# An antibody Fv against a Sphingomonadaceae antibiotic biosynthesis monooxygenase

The starting design is an antibody Fv that rests on its target, an antibiotic biosynthesis monooxygenase from Sphingomonadaceae, through loops of both chains. Every structure and effect on binding described here is computed, not measured.

Target sequence: MIVVTGSFRLPVENIAQARAAMERVITASREEPGCLAYSYSEDVLDPGLFIVSEMWVNGDVLAQHFQMPHMEAWKQEREAFGMTDRSVTMHAVKHSTDL

Starting design: VH: QVQLVESGGVVVQPGGSLRLSCAASGFTIRKHYMHWVRQAPGKGLEWVSLIKKGTTITHYSDSVKGRFTISRDNSKNSLYLQMNSLRTEDTALYYCAKHPEDQDDEFDIDAWGQGTLVTVSS VL: QSVLTQPPSASGTPGQRVTISCSGSSANIRYLAVNWYQHLPGTAPKLLIYSNNKRPSGVPDRFSGSKSGTSASLAISGLQSEDEADYYCAALGRGNGRVFGGGTKLTVL

A model of the two together, with the target as the first chain:
Amino acid sequence: MIVVTGSFRLPVENIAQARAAMERVITASREEPGCLAYSYSEDVLDPGLFIVSEMWVNGDVLAQHFQMPHMEAWKQEREAFGMTDRSVTMHAVKHSTDL
Amino acid sequence: QVQLVESGGVVVQPGGSLRLSCAASGFTIRKHYMHWVRQAPGKGLEWVSLIKKGTTITHYSDSVKGRFTISRDNSKNSLYLQMNSLRTEDTALYYCAKHPEDQDDEFDIDAWGQGTLVTVSS
Amino acid sequence: QSVLTQPPSASGTPGQRVTISCSGSSANIRYLAVNWYQHLPGTAPKLLIYSNNKRPSGVPDRFSGSKSGTSASLAISGLQSEDEADYYCAALGRGNGRVFGGGTKLTVL
Repeated sequence: MIVVTGSFRLPVENIAQARAAMERVITASREEPGCLAYSYSEDVLDPGLFIVSEMWVNGDVLAQHFQMPHMEAWKQEREAFGMTDRSVTMHAVKHSTDL
Repeated sequence: QVQLVESGGVVVQPGGSLRLSCAASGFTIRKHYMHWVRQAPGKGLEWVSLIKKGTTITHYSDSVKGRFTISRDNSKNSLYLQMNSLRTEDTALYYCAKHPEDQDDEFDIDAWGQGTLVTVSS
Repeated sequence: QSVLTQPPSASGTPGQRVTISCSGSSANIRYLAVNWYQHLPGTAPKLLIYSNNKRPSGVPDRFSGSKSGTSASLAISGLQSEDEADYYCAALGRGNGRVFGGGTKLTVL
């Protein structure tokens, strides 16, 4: 199982315009076979900071995700909205336990 | 022991509505992906819908999207399928099914109910 | 929507080895696990094989699975009369729904 964590920043004045684009990429990503979780969340203490949280069944499926049309569209849209400070990390997870 | 008991299958006319129920015992329904799977007479298994564990995120097959709604009531440990605008091709035995709680391994349905029969006919 | 193709029927005599194929595509079983279900008449389906080739507890080792590229196979060795059933391959599809093959009716002669 793969967990992806990270963050990115959008200019606060662009968030309203970017909402529809984020809804599209999130909705389409959740449809992908083997996408277990996919979310962008704004930090309540830092307007414009978005936290990325994703889960995937394996690394091959994650690699396919980056080639999807909705990801190509999002790459262009996020540049147009002024995204900065994008940092994401892939984690290979052997076991998960509910708390 | 894990049990899934479906109910609510009846004869209904085309264009009608029906709500199926699935009572779960031996596990906490919120902690699992839950599914509806159907089998039409003389046909194979067809996946219908799922609801993701711990959330209200849902997915539907193209054949039922816009007409069917899956839901979960955690306080009653129950799964539901609201079926609207029913068609004759929706005639099937409807199974409630669960996925294992653990997701770090192979993800597949490990328990099924006995099914409830829906017949859509004039 | 992804399609998994199975032969509609198969047959064998007690003690023989029977193989049931499942053909998929790069959109499904190339990168995703194949699972197999046994469906005996009048009962709920039963998980037979998961993760291409793993058996749940209680499934006899005469059932085995394999996958190569976009093709998967279920093998039944030492065929017994109680193996007469419908067999389905399955994989993840859109939204983590299940894509089932059309099913194979196995007759034990």

Residues are numbered sequentially along each chain, without an antibody numbering scheme.

Target Glu31 forms a salt bridge with light-chain Arg94 and hydrogen bonds with heavy-chain His59 and the light-chain Gly95 backbone. Light-chain Asn96 bonds to the backbone of target Gly34 and Cys35, and heavy-chain Lys52 to that of Leu36. Heavy-chain Phe107 covers target Leu36 and Val57, while light-chain Tyr31 and Leu32 lie against the helix carrying target Asp60, Val61 and Gln64.

Each design is built on and compared with the baseline, the best design so far.

## Heavy-chain CDR3 and target Glu31

Heavy-chain p.Glu101Leu leaves predicted binding about the same. Glutamate sits near target Asp98, a like charge, whereas leucine only grazes target Leu36. Removing that repulsion is evidently not enough here, and light-chain Leu32 also loses touch with target Val61.

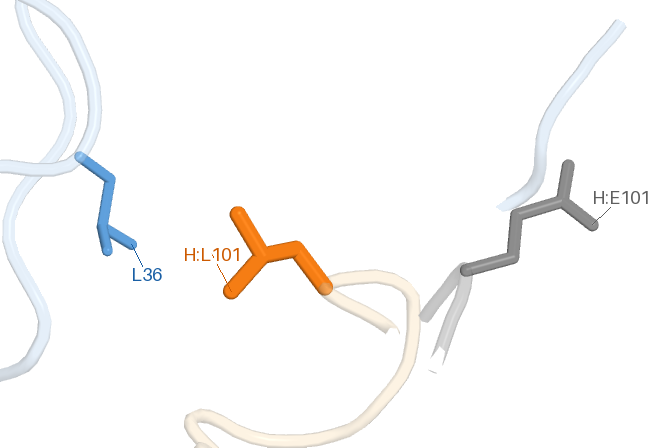
Heavy-chain p.Glu101Leu near target Leu36, with the old binder laid onto the new pose; in close-ups the old side chain is gray, the new one orange and target residues blue. Here and below, any dashes link polar atoms that lie close in one sampled model; the discussion ignores those that don't recur across predictions.

With heavy-chain p.Asp104Gln, the modelled interface holds level. Aspartate has no consistent partner, and glutamine merely brushes target Met1, Val93 and Lys94. Heavy-chain His59 loses its bond to target Glu31 at no apparent net cost.

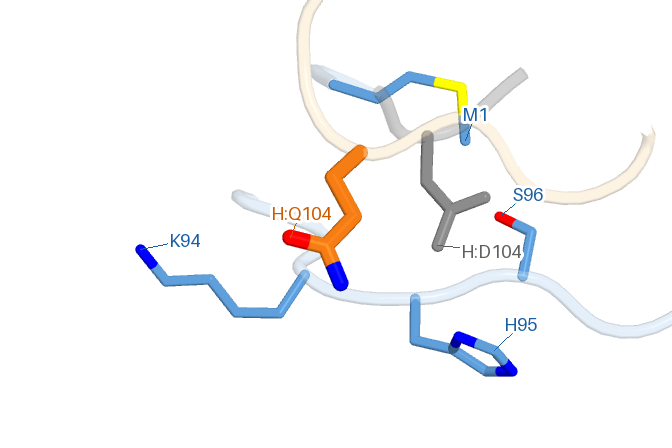
Heavy-chain p.Asp104Gln with target Met1, Lys94, His95 and Ser96.

Pairing heavy-chain p.Lys53Leu with light-chain p.Arg94Lys makes the design about as likely to bind, by the model. Position 53 gives up a faint contact with target Asp98. Lys94 leans against target Glu31 without arginine's salt bridge, though it keeps the positive charge, and the heavy-chain His59 bond again disappears.

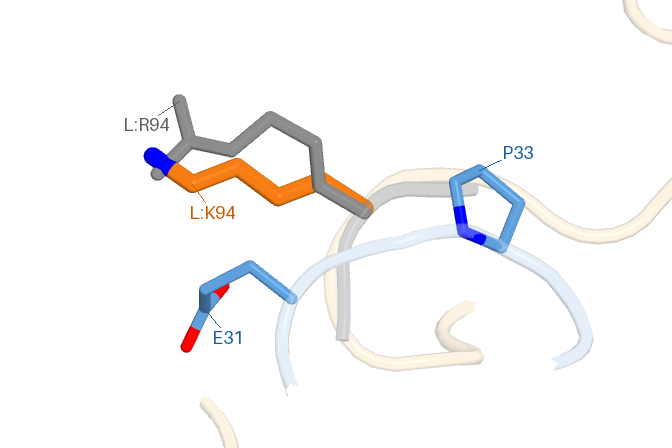
Light-chain p.Arg94Lys with target Glu31 and Pro33.

Light-chain p.Arg94Thr is predicted to diminish binding. Threonine still touches target Glu31, but it is short and neutral and forms no salt bridge. Since the design carrying lysine holds level, a long, positive side chain near this glutamate may matter more than the exact bond. The starting design remains the baseline.

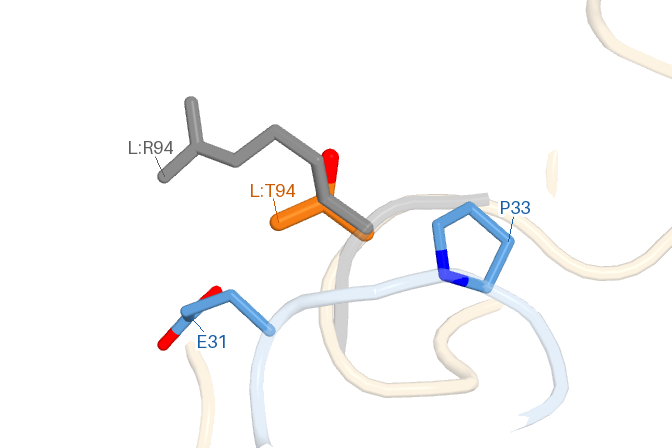
Light-chain p.Arg94Thr with target Glu31 and Pro33.

## The target's Arg30–Leu36 stretch and Asp60–Gln64 helix

Heavy-chain p.Lys52Trp makes no clear difference to the modelled interface. Lysine's hydrogen bond to the target Leu36 backbone gives way to a broad ring lying against target Arg30, Cys35, Leu36 and Ala37. The added surface plausibly just offsets the lost bond.

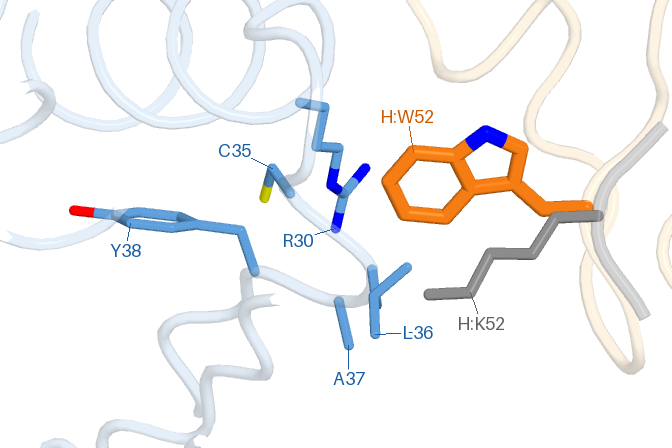
Heavy-chain p.Lys52Trp with target Arg30, Cys35, Leu36, Ala37 and Tyr38.

Under light-chain p.Tyr31Arg and p.Asn96Phe, the modelled interface deteriorates. Arg31 keeps tyrosine's contacts, reaches target Val61 and adds a hydrogen bond to Gln64. Phe96 touches target Leu36 but cannot reproduce asparagine's bonds to the Gly34 and Cys35 backbone. Heavy-chain Lys52 and His59 lose their bonds too, although heavy-chain Lys53 gains a salt bridge with target Asp98. The lost hydrogen bonds are a likely cause, but neither substitution is tested alone.

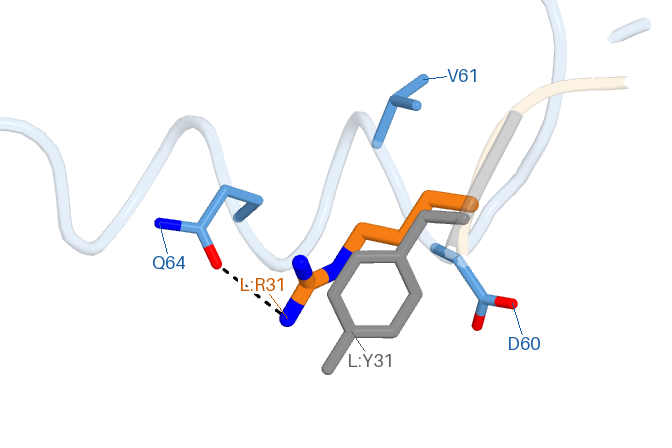
Light-chain p.Tyr31Arg with target Asp60, Val61 and Gln64.

Heavy-chain p.His59Phe with light-chain p.Tyr31Met has little effect on predicted binding. Phe59 trades a hydrogen bond to target Glu31 for close contact with Arg30 and Glu31. Met31, like tyrosine, bonds through its backbone to target Asn58 and rests on Asp60 and Gln64, suggesting that a ring is dispensable there.

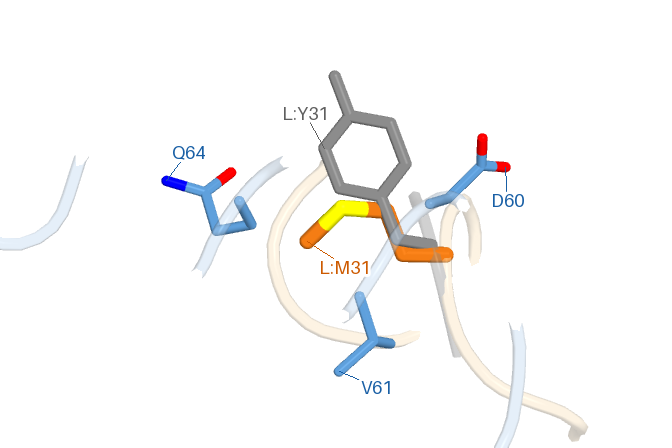
Light-chain p.Tyr31Met with target Asp60, Val61 and Gln64.

By the model, heavy-chain p.Gln103Thr is neither more nor less likely to bind. Glutamine skims target Met1, Leu36 and Met55, and threonine skims only Met1, so little is at stake. A salt bridge appears between heavy-chain Lys53 and target Asp98 without shifting the outcome.

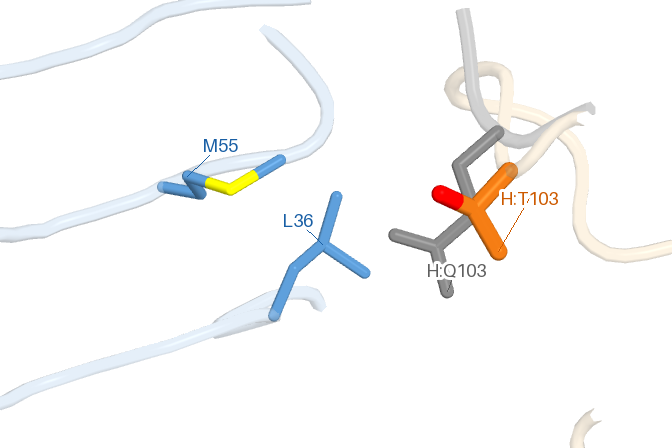
Heavy-chain p.Gln103Thr with target Leu36 and Met55.

Heavy-chain p.Lys52Arg is predicted to boost binding, and this design becomes the baseline. Lysine bonds only to the target Leu36 backbone, whereas arginine also reaches that of Arg30 and Cys35. Its flat guanidinium group can donate hydrogen bonds in several directions, which probably suits exposed carbonyls better than lysine's amine or tryptophan's bulk.

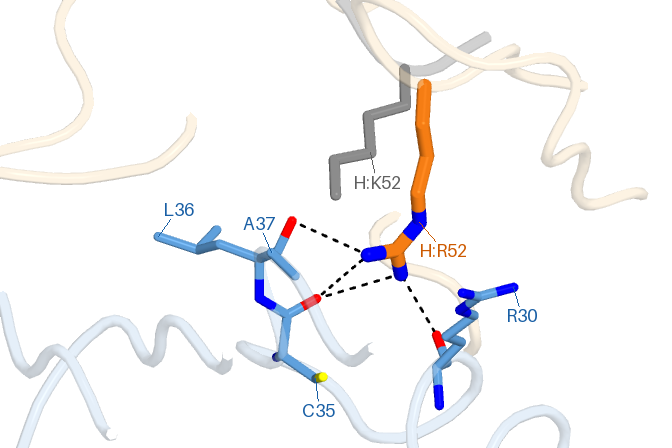
Heavy-chain p.Lys52Arg with target Arg30, Cys35, Leu36 and Ala37.

Light-chain p.Gly95Asp makes the design far less likely to bind, by the model. Glycine bonds backbone to backbone with target Glu31; with aspartate, no reliable placement of the antibody emerges. Crowding, loop strain or repulsion from the glutamate could each contribute.

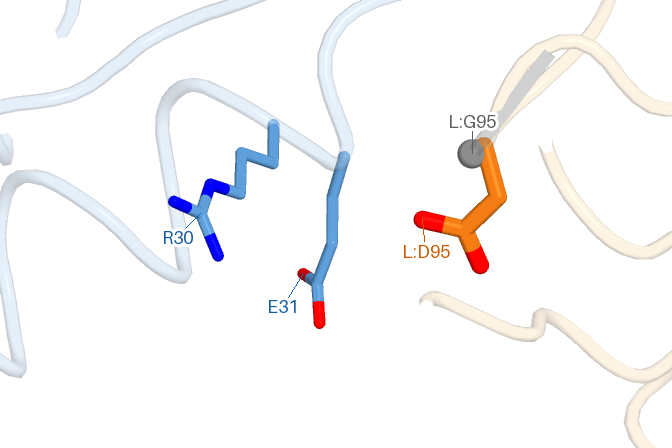
Light-chain p.Gly95Asp with target Arg30 and Glu31.

Combining heavy-chain p.Ile57Leu and light-chain p.Tyr31Gly is predicted to diminish binding. Leu57 draws back from target Arg30, where isoleucine sits snugly. Gly31 keeps the backbone bond to target Asn58 but has no side chain to cover Asp60 and Gln64. Heavy-chain His59 and Asp104 also shed contacts with target Arg30 and His95, respectively, while heavy-chain Phe107 gains one with Val57. Thinner packing may explain the decline, and either substitution could be responsible.

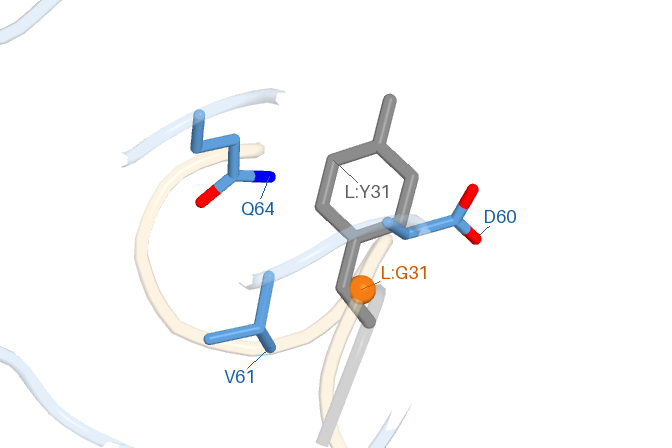
Light-chain p.Tyr31Gly with target Asp60, Val61 and Gln64.

## The heavy chain beside target Asp98 and Leu36

With heavy-chain p.Glu101Gln and p.Asp104Gly, the modelled interface improves, and both enter the baseline. Glutamine turns a like-charge encounter with target Asp98 into a hydrogen bond, something leucine cannot do. Gly104 surrenders the bonds that aspartate now makes to target His95 and the Ser96 backbone, and only grazes Met1. The new amide is an appealing explanation, but the credit belongs to the pair.

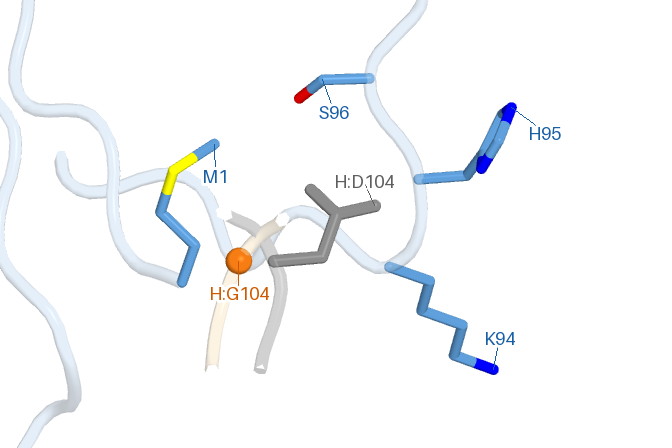
Heavy-chain p.Asp104Gly with target Met1, Lys94, His95 and Ser96.

Predicted binding scarcely moves with heavy-chain p.Gln103Glu. Glutamine has no lasting contact in this baseline, while glutamate settles against target Met1, and heavy-chain Lys31 gains a salt bridge with target Asp98. As with threonine, position 103 seems to have little influence, and glutamine stays.

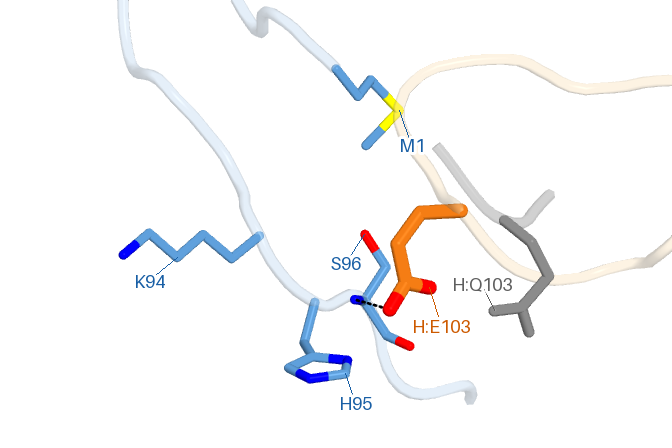
Heavy-chain p.Gln103Glu with target Met1, Lys94, His95 and Ser96.

Heavy-chain p.Tyr33Trp, in CDR1, is more likely to bind, by the model, and is carried forward. Tyrosine's hydrogen bond to the target Leu36 backbone is replaced by tryptophan lying against that leucine, and heavy-chain Gln101 nestles against target Asp98. The larger ring may shield this hydrophobic spot well enough to outweigh the lost bond.

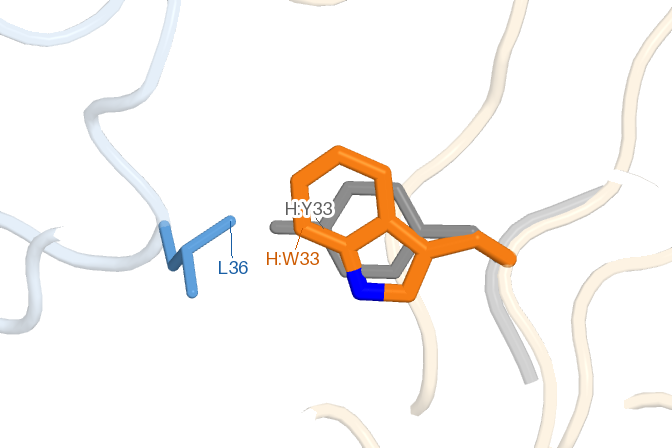
Heavy-chain p.Tyr33Trp with target Leu36.

## Heavy-chain CDR2 and light-chain CDR3

The modelled interface deteriorates sharply with heavy-chain p.Ile57Gln and light-chain p.Gly93Phe. Gln57, like leucine earlier, keeps only a tenuous hold on target Arg30, and heavy-chain His59 again slips off that residue. Heavy-chain Glu106 gains contacts with target Val57 and Asn58. Position 93 brushes target Pro33 before and after, so the contacts do not explain the size of the drop; replacing glycine might strain the loop.

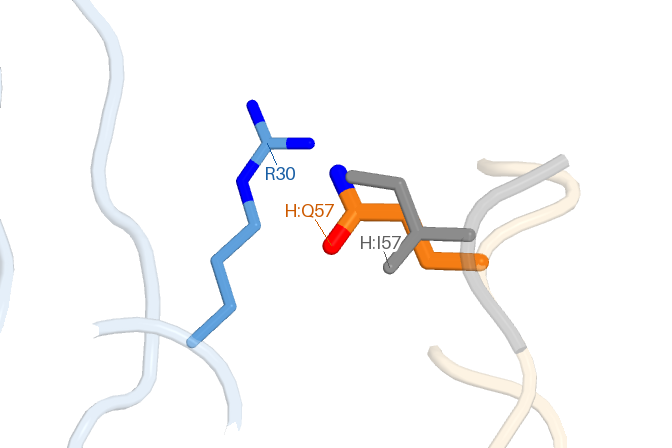
Heavy-chain p.Ile57Gln with target Arg30.

Heavy-chain p.Lys53Gln together with light-chain p.Gly95Ser is less likely to bind, by the model. Gln53 forfeits the salt bridge that lysine makes with target Asp98 in this baseline. Ser95 keeps the backbone bond to target Glu31, but heavy-chain His59 loses its hold there. Either substitution may be costly, though the aspartate result also suggests that position 95 prefers glycine.

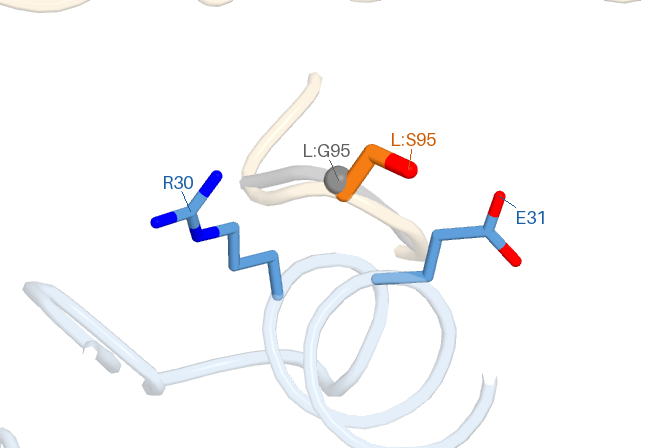
Light-chain p.Gly95Ser with target Arg30 and Glu31.

Light-chain p.Leu92Pro and p.Arg98Ser are together predicted to boost binding, and both are kept. Leucine lightly touches target Pro33, Gly34 and Val57, proline just Pro33, and position 98 has no regular partner in either form. Heavy-chain Asp105 newly meets target Val57. The direct contacts do not account for the gain, which may come from a better-shaped loop.

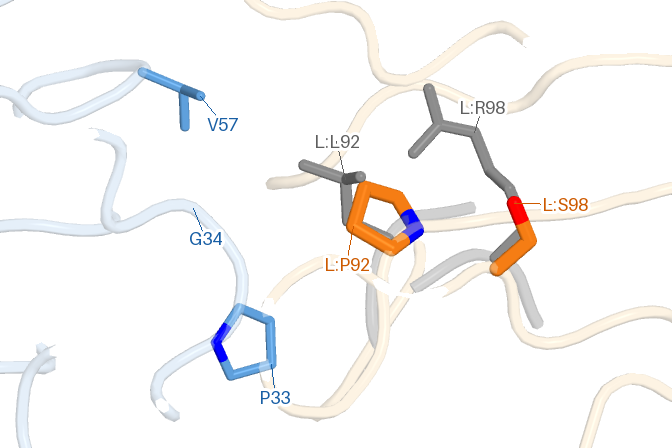
Light-chain p.Leu92Pro and p.Arg98Ser with target Pro33, Gly34 and Val57.

## The whole interface

The best design carries heavy-chain p.Tyr33Trp, p.Lys52Arg, p.Glu101Gln and p.Asp104Gly, with light-chain p.Leu92Pro and p.Arg98Ser. By the model, it is far more likely to bind than the starting design, and its interface is predicted with confidence.

Best design: VH: QVQLVESGGVVVQPGGSLRLSCAASGFTIRKHWMHWVRQAPGKGLEWVSLIRKGTTITHYSDSVKGRFTISRDNSKNSLYLQMNSLRTEDTALYYCAKHPQDQGDEFDIDAWGQGTLVTVSS VL: QSVLTQPPSASGTPGQRVTISCSGSSANIRYLAVNWYQHLPGTAPKLLIYSNNKRPSGVPDRFSGSKSGTSASLAISGLQSEDEADYYCAAPGRGNGSVFGGGTKLTVL

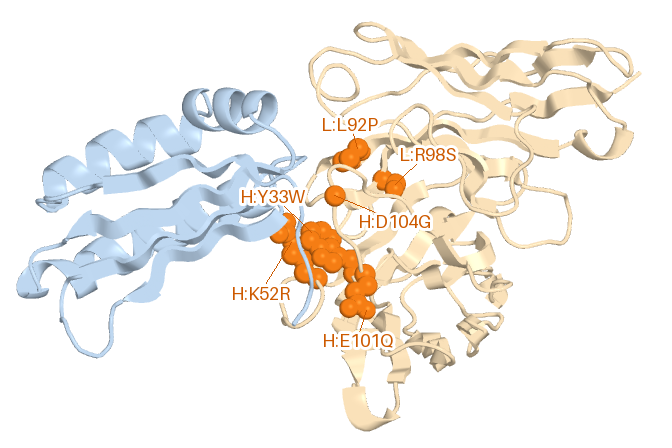
The whole complex, with the target pale blue, the binder pale orange and side chains that differ from the start as orange spheres.

The predictions favor a binder that hydrogen-bonds to the target's exposed backbone between Arg30 and Leu36, using arginine at heavy-chain 52, asparagine at light-chain 96 and the backbone of light-chain Gly95. Target Glu31 suits a long, positive side chain at light-chain 94, supported by heavy-chain His59. Target Asp98 appears to suit a neutral donor such as heavy-chain Gln101.

Around these bonds, the favored packing comes from heavy-chain Trp33 and Phe107 at target Leu36, heavy-chain Ile57 at target Arg30, and a sizeable light-chain residue 31 against target Asp60 and Gln64.

The predictions argue most directly against aspartate at light-chain 95 and a short, neutral residue at light-chain 94. On weaker evidence from paired substitutions, they also discourage bulk at light-chain 93 or 96, glycine at light-chain 31 and replacing heavy-chain Ile57.